The target is the bacterial transcriptional repressor NrdR, with the sequence: MKCPFCGHPEDRVVDSRVGREGEFIRRRRECLKCRRRYTTYEYIEDVLPMVVKRDGRREPFDRQKLRSSILKACEKRSVGVQAVDDVVADIEQRLHDRAEKEISSLELGDLVMEHLQKLDQVAYVRFASVYRQFKDISQFMDEVKGLLKEGEKPKGGAKPAAVAAAKPIVKK

The starting binder is a nanobody with the sequence: QVQLVESGGGLVQAGGSLRLSCAASGFTVSKYSMYWYRQAPGKEREWVAAIMKHFGWIEYADSVKGRFTISRDNAKNTVYLQMNSLKPEDTAVYYCYVYAGGRYWGQGTQVTVSA

Computed backbone of the complex, before any changes:
Amino acid sequence: MKCPFCGHPEDRVVDSRVGREGEFIRRRRECLKCRRRYTTYEYIEDVLPMVVKRDGRREPFDRQKLRSSILKACEKRSVGVQAVDDVVADIEQRLHDRAEKEISSLELGDLVMEHLQKLDQVAYVRFASVYRQFKDISQFMDEVKGLLKEGEKPKGGAKPAAVAAAKPIVKK
Amino acid sequence: QVQLVESGGGLVQAGGSLRLSCAASGFTVSKYSMYWYRQAPGKEREWVAAIMKHFGWIEYADSVKGRFTISRDNAKNTVYLQMNSLKPEDTAVYYCYVYAGGRYWGQGTQVTVSA
Repeated sequence: MKCPFCGHPEDRVVDSRVGREGEFIRRRRECLKCRRRYTTYEYIEDVLPMVVKRDGRREPFDRQKLRSSILKACEKRSVGVQAVDDVVADIEQRLHDRAEKEISSLELGDLVMEHLQKLDQVAYVRFASVYRQFKDISQFMDEVKGLLKEGEKPKGGAKPAAVAAAKPIVKK
Repeated sequence: QVQLVESGGGLVQAGGSLRLSCAASGFTVSKYSMYWYRQAPGKEREWVAAIMKHFGWIEYADSVKGRFTISRDNAKNTVYLQMNSLKPEDTAVYYCYVYAGGRYWGQGTQVTVSA
């Protein structure tokens, strides 16, 4: 590995430790030229599938957009943040276990609705109503992220975007 | 035991029609989202159509919308893909897919559309 101090390409590993229950290997390395020591971390590459939109365009999976859309659906419900984080983690695990490099936005939306149906029936119906209007989970997640960027609280959380065909966003 | 068996593939001229069938066993098709995928030689597998367990919604990829129709027969526990106005670019192996406690794919059925 290239030394961060002198650029020499050769080193020796002087110590290795397994961290966080085997999630990574921490290695202490010594440059063979300048003899300075530095630390490297080895992780399994976390490759999640690309999300394929209905028009064939591809985008990377965005965990924070998914989390925000689930939180929005659960707004004013008795659903804790830990329960939402558990759903997101389970979805990520199912995506990671896939052999395929891609998932359709439709299958991703189905996966989200499956989890919401078990979590809270009202959140499920709210999510499904908005999902149907957009017909694409990626499009819905982008809309939620845009609202949060504007600093506007989701005041219409109980009013799905499908009902907002009268365009409440347009009525600024 | 979850199992999916596709049938109805074959050779057809451009502009022609085929109906694919996906016979399911080990689960009830009306209780799960059912998907059609296809894979052309040298390409990634791509989604084509779905019939969703959520409210019975039906969705199509833009490339097949207006030409393909997904349906199901609950009495036969079977999902269909009616393919009309077929084009050479529709040539692929077509797969039926479900997630029912695990990921399940059929063996696939070959569709070949000649010019």

Residues are numbered sequentially along each chain, not by an antibody convention. The site is a largely helical surface where the target's acidic E107 and D110 lie beside its nonpolar L106, M113 and A128. All structures and binding effects described here are computed predictions rather than experimental findings. Each trial mutates the parent sequence, meaning the best design so far, and is compared with it.

The first trial combines Y35F, F55I and E59V. In CDR1, Y35 rests on the target's L106 and E107 and hydrogen-bonds to its D110. In CDR2, F55 lies against the target's Y124 and A128, while E59 forms salt bridges with its R54 and R132. The variant loses heavily on predicted affinity. No reliable pose emerges, and the loss cannot be divided among the missing hydroxyl, ring and charge.

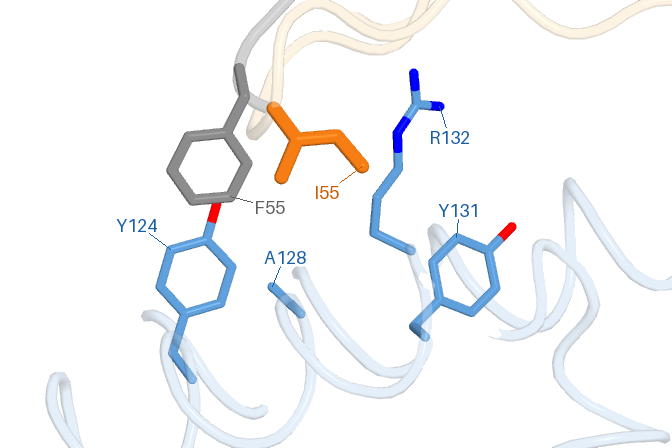
F55I overlaid near the target's Y124, A128, Y131 and R132, with the old side chain gray, the new one orange and target residues blue. The close-ups each come from a single predicted structure, whose polar contacts are dashed; the description keeps to bonds found in a majority of the models.

The second trial joins F55I and E59D with R103G. The binder's R103, in CDR3, hydrogen-bonds to the backbone of the target's D97 and leans on its like-charged R98. One would expect this variant to bind much more weakly. Its placement is uncertain, and although all three side chains shrink, none can be singled out.

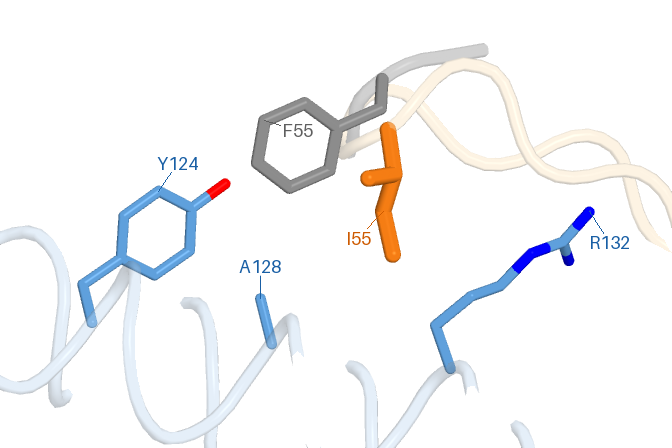
F55I overlaid near the target's Y124, A128 and R132.

The third trial brings together F55L, Y97F and R103L. The newly varied residue, Y97 in CDR3, both packs against and hydrogen-bonds to the target's E107. Next to the parent sequence, the variant is predicted to bind far worse, again without a dependable pose. All three trials remove the ring of F55, which suggests that it matters, but each also changes other contacts.

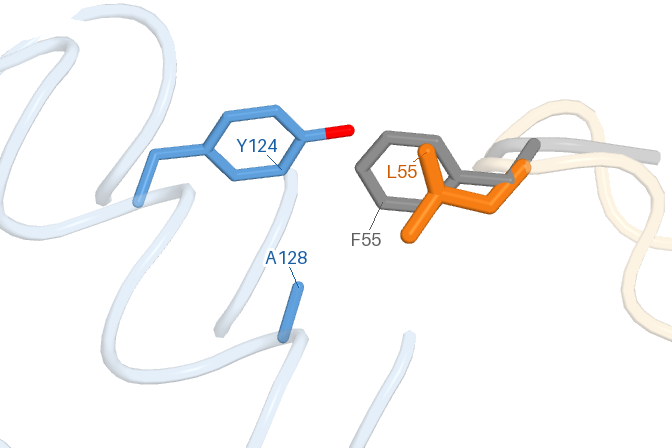
F55L overlaid near the target's Y124 and A128.

The fourth trial makes K53R in CDR2, where the lysine only grazes the target's D110 and E114. The model suggests that affinity stays about where it was. Arginine forms salt bridges with both acids, but the binder's Y37 loses its hydrogen bond to the target's E107, perhaps cancelling the gain. The parent sequence stands.

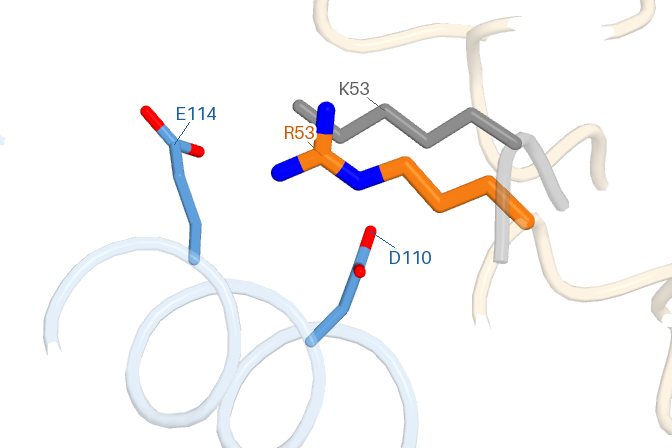
K53R with the target's D110 and E114.

The fifth trial applies R103K to the arginine beside the target's D97 and R98. The mutation largely spares predicted affinity. Lysine turns to a salt bridge with the target's E100, and the binder's framework gains contacts while its Y35 and Y99 each give some up. The exchange appears even and is not kept.

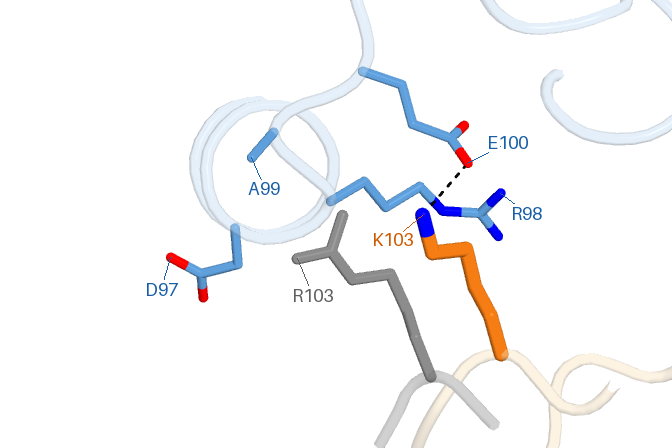
R103K with the target's D97, R98 and E100.

The sixth trial makes I58L at a CDR2 residue that scarcely reaches the target's R132. In the prediction, the nanobody binds essentially no differently. Leucine is just as peripheral, as might be expected of an isomer, and the parent sequence is retained.

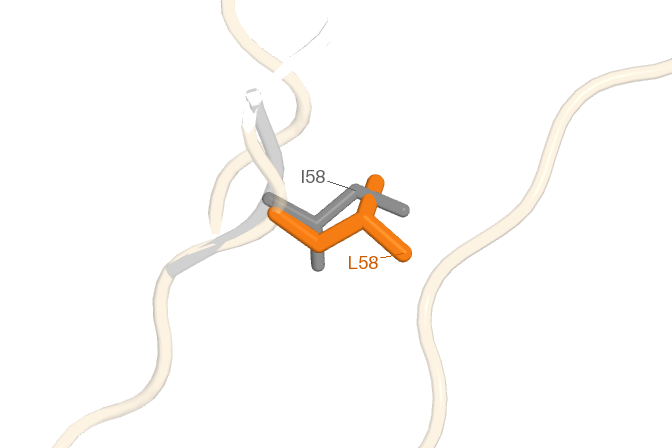
I58L, with no target residue close enough to be drawn.

The seventh trial isolates R103L, again replacing the arginine that contacts the target's D97 and R98. The variant roughly ties on predicted affinity and is set aside. Leucine still lies against the target's R98, and relief of charge repulsion may offset the lost hydrogen bond. This mutation alone therefore does not explain the third trial.

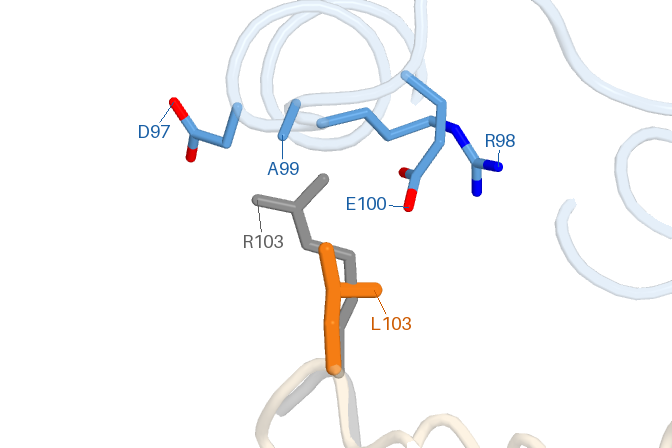
R103L with the target's D97, R98 and E100.

The eighth trial introduces Y35R, replacing the tyrosine that touches the target's L106, E107 and D110. One would expect far weaker binding, and no convincing pose is found. Despite the nearby acids, a flexible cation probably cannot replace a flat ring in this partly nonpolar space.

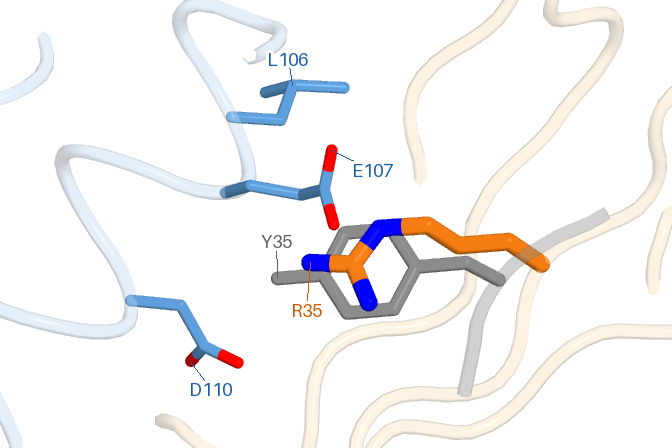
Y35R with the target's L106, E107 and D110.

The ninth trial combines K53R, I58L and R103K, whose original residues sit by the target's D110 and E114, its R132, and its D97 and R98, respectively. The variant is predicted to bind better and becomes the parent sequence. R53 bridges to the target's D110 and E114, K103 pairs with its E100 and bonds to its R98 backbone, and L58 stays peripheral. The binder's Y97 and Y99 also engage the target's R98, although its Y35 and Y37 lose hydrogen bonds. Each mutation is neutral alone, so the gain belongs to the combination, possibly through better charge pairing at both ends of the site.

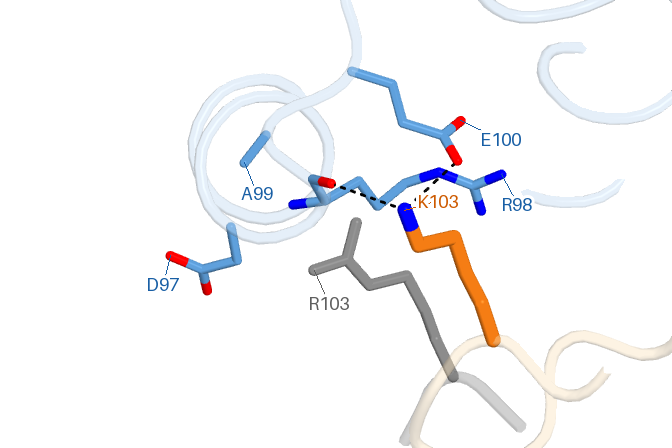
R103K with the target's D97, R98 and E100.

The tenth trial makes E59Q, neutralizing the glutamate that pairs with the target's R54 and R132 and touches its L106. The model leaves affinity about where it was. Glutamine keeps the packing and hydrogen-bonds to the target's R54, which apparently suffices without the salt bridges. It is not adopted.

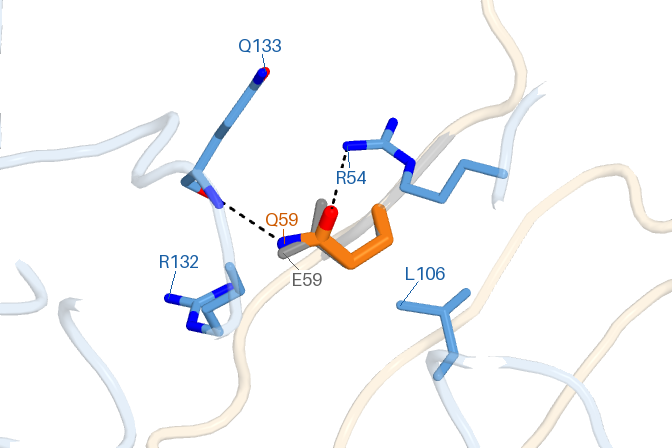
E59Q with the target's R54, L106 and R132.

The eleventh trial makes W57I in CDR2, where tryptophan lies on the target's A128, Y131 and R132. The mutation boosts predicted affinity and is carried forward. Isoleucine nestles among the target's M113, A128, Y131 and F134, and the binder's M52 and F55 gain nonpolar contacts, though its E59 no longer pairs with the target's R132. The smaller side chain probably lets the whole loop settle closer.

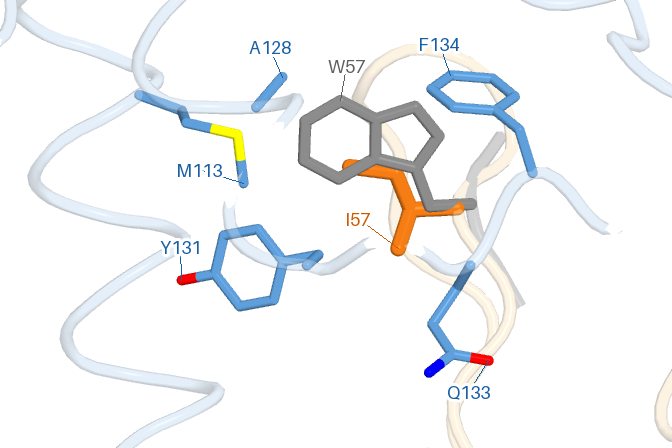
W57I with the target's M113, A128, Y131 and F134.

The twelfth trial makes S33T in CDR1, where serine hydrogen-bonds to the target's D110. Predicted binding is worse, so serine stays. Threonine keeps the bond, while the binder's F55 leaves the target's V125 and its I51 meets the target's K135. The added methyl group may nudge the interface, but the contacts give no clear explanation.

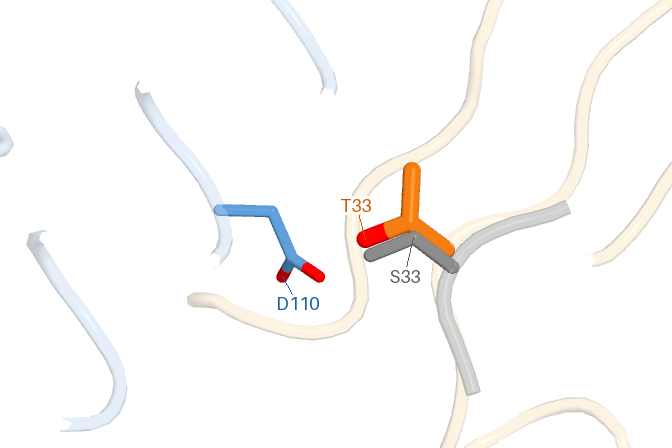
S33T with the target's D110.

The thirteenth trial makes L58A, trimming a residue that only brushes the target's Q133. The variant loses heavily on predicted affinity and is dropped. Alanine makes no lasting contact, and the binder's I57 slips off the target's M113. Since both isoleucine and leucine are tolerated, bulk here may support the shape of CDR2.

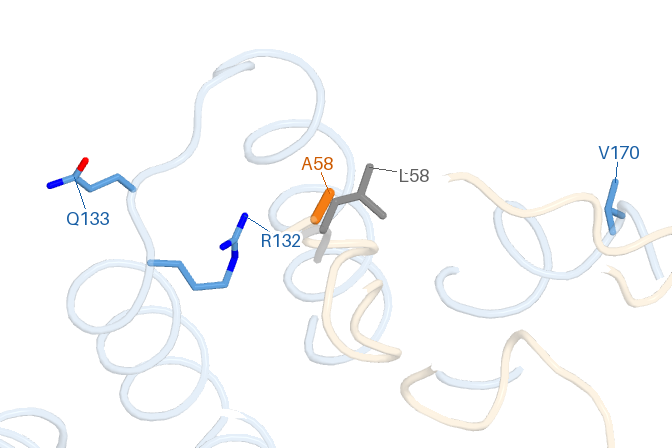
L58A with the target's R132 and Q133.

The fourteenth trial returns to E59Q, with the glutamate now paired only with the target's R54 and resting on its L106 and Y131. One would expect this variant to bind more tightly, and it becomes the parent sequence. Glutamine retains the packing and hydrogen-bonds to both the target's R54 and its Y131 backbone. Unlike glutamate, the amide can donate to a backbone carbonyl. W57I, the only change since the tenth trial, has plausibly brought that partner within reach and made the charge less useful.

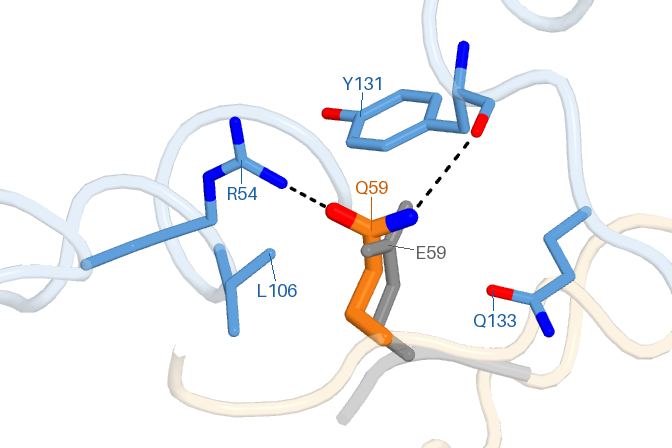
E59Q with the target's R54, L106 and Y131.

The fifteenth trial makes I57R, replacing the residue held among the target's M113, A128, Y131 and F134. The variant is predicted to bind far worse and has no trustworthy pose. A patch that accepts tryptophan and prefers isoleucine is probably a costly place to bury a charge.

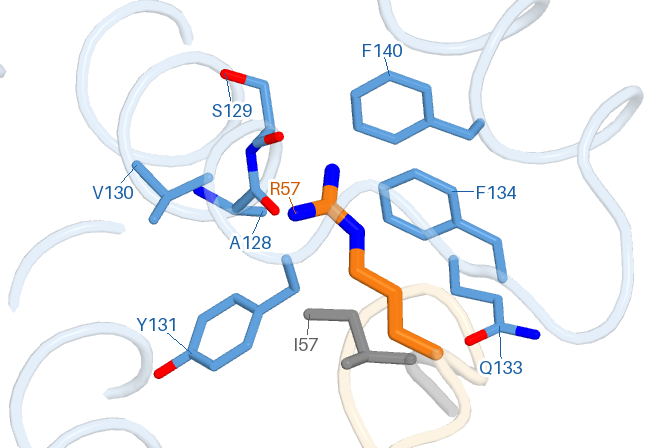
I57R overlaid near the target's A128, Y131, F134 and F140.

The sixteenth trial makes K103N, replacing the lysine paired with the target's E100. The model puts affinity much lower than before. Asparagine hardly reaches the target's D97 and R98, and the binder's distant R53 loses its bridge to the target's D110, although its Y35 and Y37 regain hydrogen bonds. Asparagine seems to offer neither the reach of lysine and arginine nor the packing of leucine, so lysine remains.

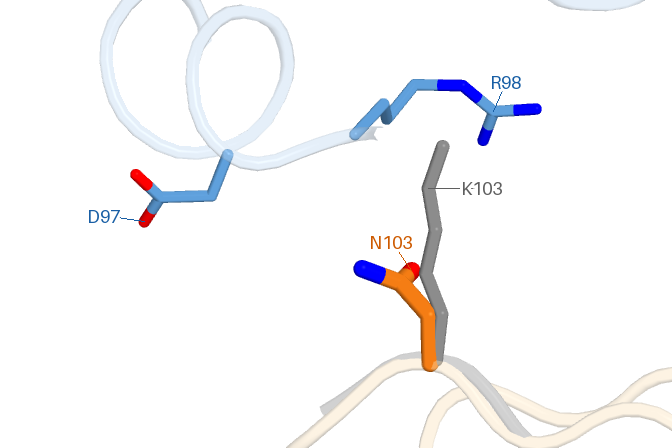
K103N with the target's D97 and R98.

The seventeenth trial makes I51L in CDR2, where isoleucine touches the target's K135. The mutation leaves predicted affinity roughly intact. Leucine makes the same contact, suggesting that branching matters little here, and the parent sequence is unchanged.

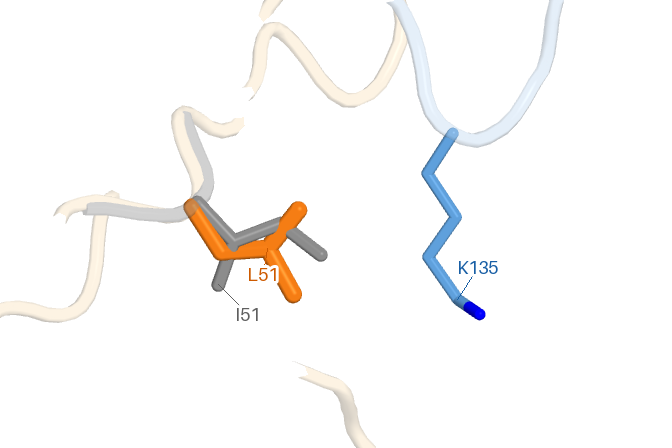
I51L with the target's K135.

The eighteenth trial makes Y99N in CDR3, where the ring lies against the target's R98. In the prediction, the nanobody binds worse, so tyrosine is kept. Asparagine only skims the target's R98 and E107, probably because it lacks the broad face that an aromatic ring offers an arginine.

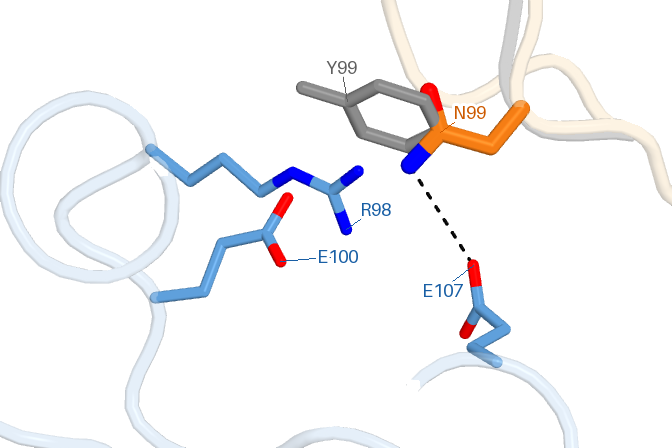
Y99N with the target's R98, E100 and E107.

The best design overall is that of the fourteenth trial, which carries K53R, W57I, I58L, E59Q and R103K. Its interface is confidently modelled, and it is predicted to bind far better than the starting nanobody. Its sequence is: QVQLVESGGGLVQAGGSLRLSCAASGFTVSKYSMYWYRQAPGKEREWVAAIMRHFGILQYADSVKGRFTISRDNAKNTVYLQMNSLKPEDTAVYYCYVYAGGKYWGQGTQVTVSA

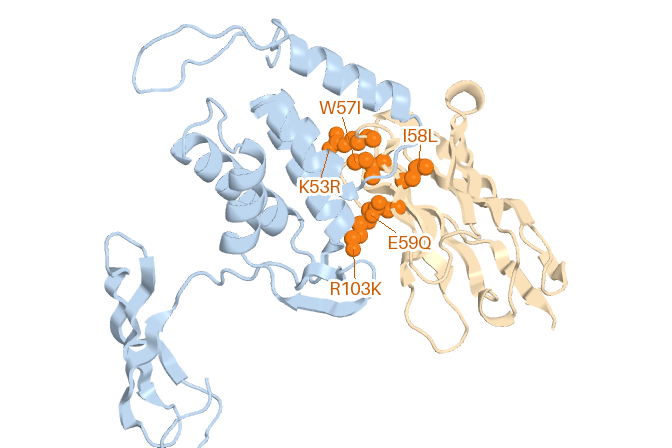
The final complex, with the target pale blue, the binder pale orange and the side chains that differ from the start as orange spheres.

The predictions favor a binder whose CDR2 carries most of the interface. M52, F55 and a compact, nonpolar I57 cover the target's patch around M113, A128 and F134, while a bulky aliphatic residue at binder position 58 lies along the target's Q133 to K135. With I57 in place, glutamine is preferred at binder position 59. The target's D110 and E114 are met by the binder's small S33, its H54 and its basic R53, and the target's E100 by a long, basic K103, although R53 and K103 are favored only as a set with L58. The binder's Y35, Y97 and Y99 lay aromatic rings against the target's L106, E107 and R98. On the binder, the predictions argue against arginine at 35 or 57, threonine at 33, alanine at 58 and asparagine at 99 or 103, and, less certainly, against losing the ring at 55.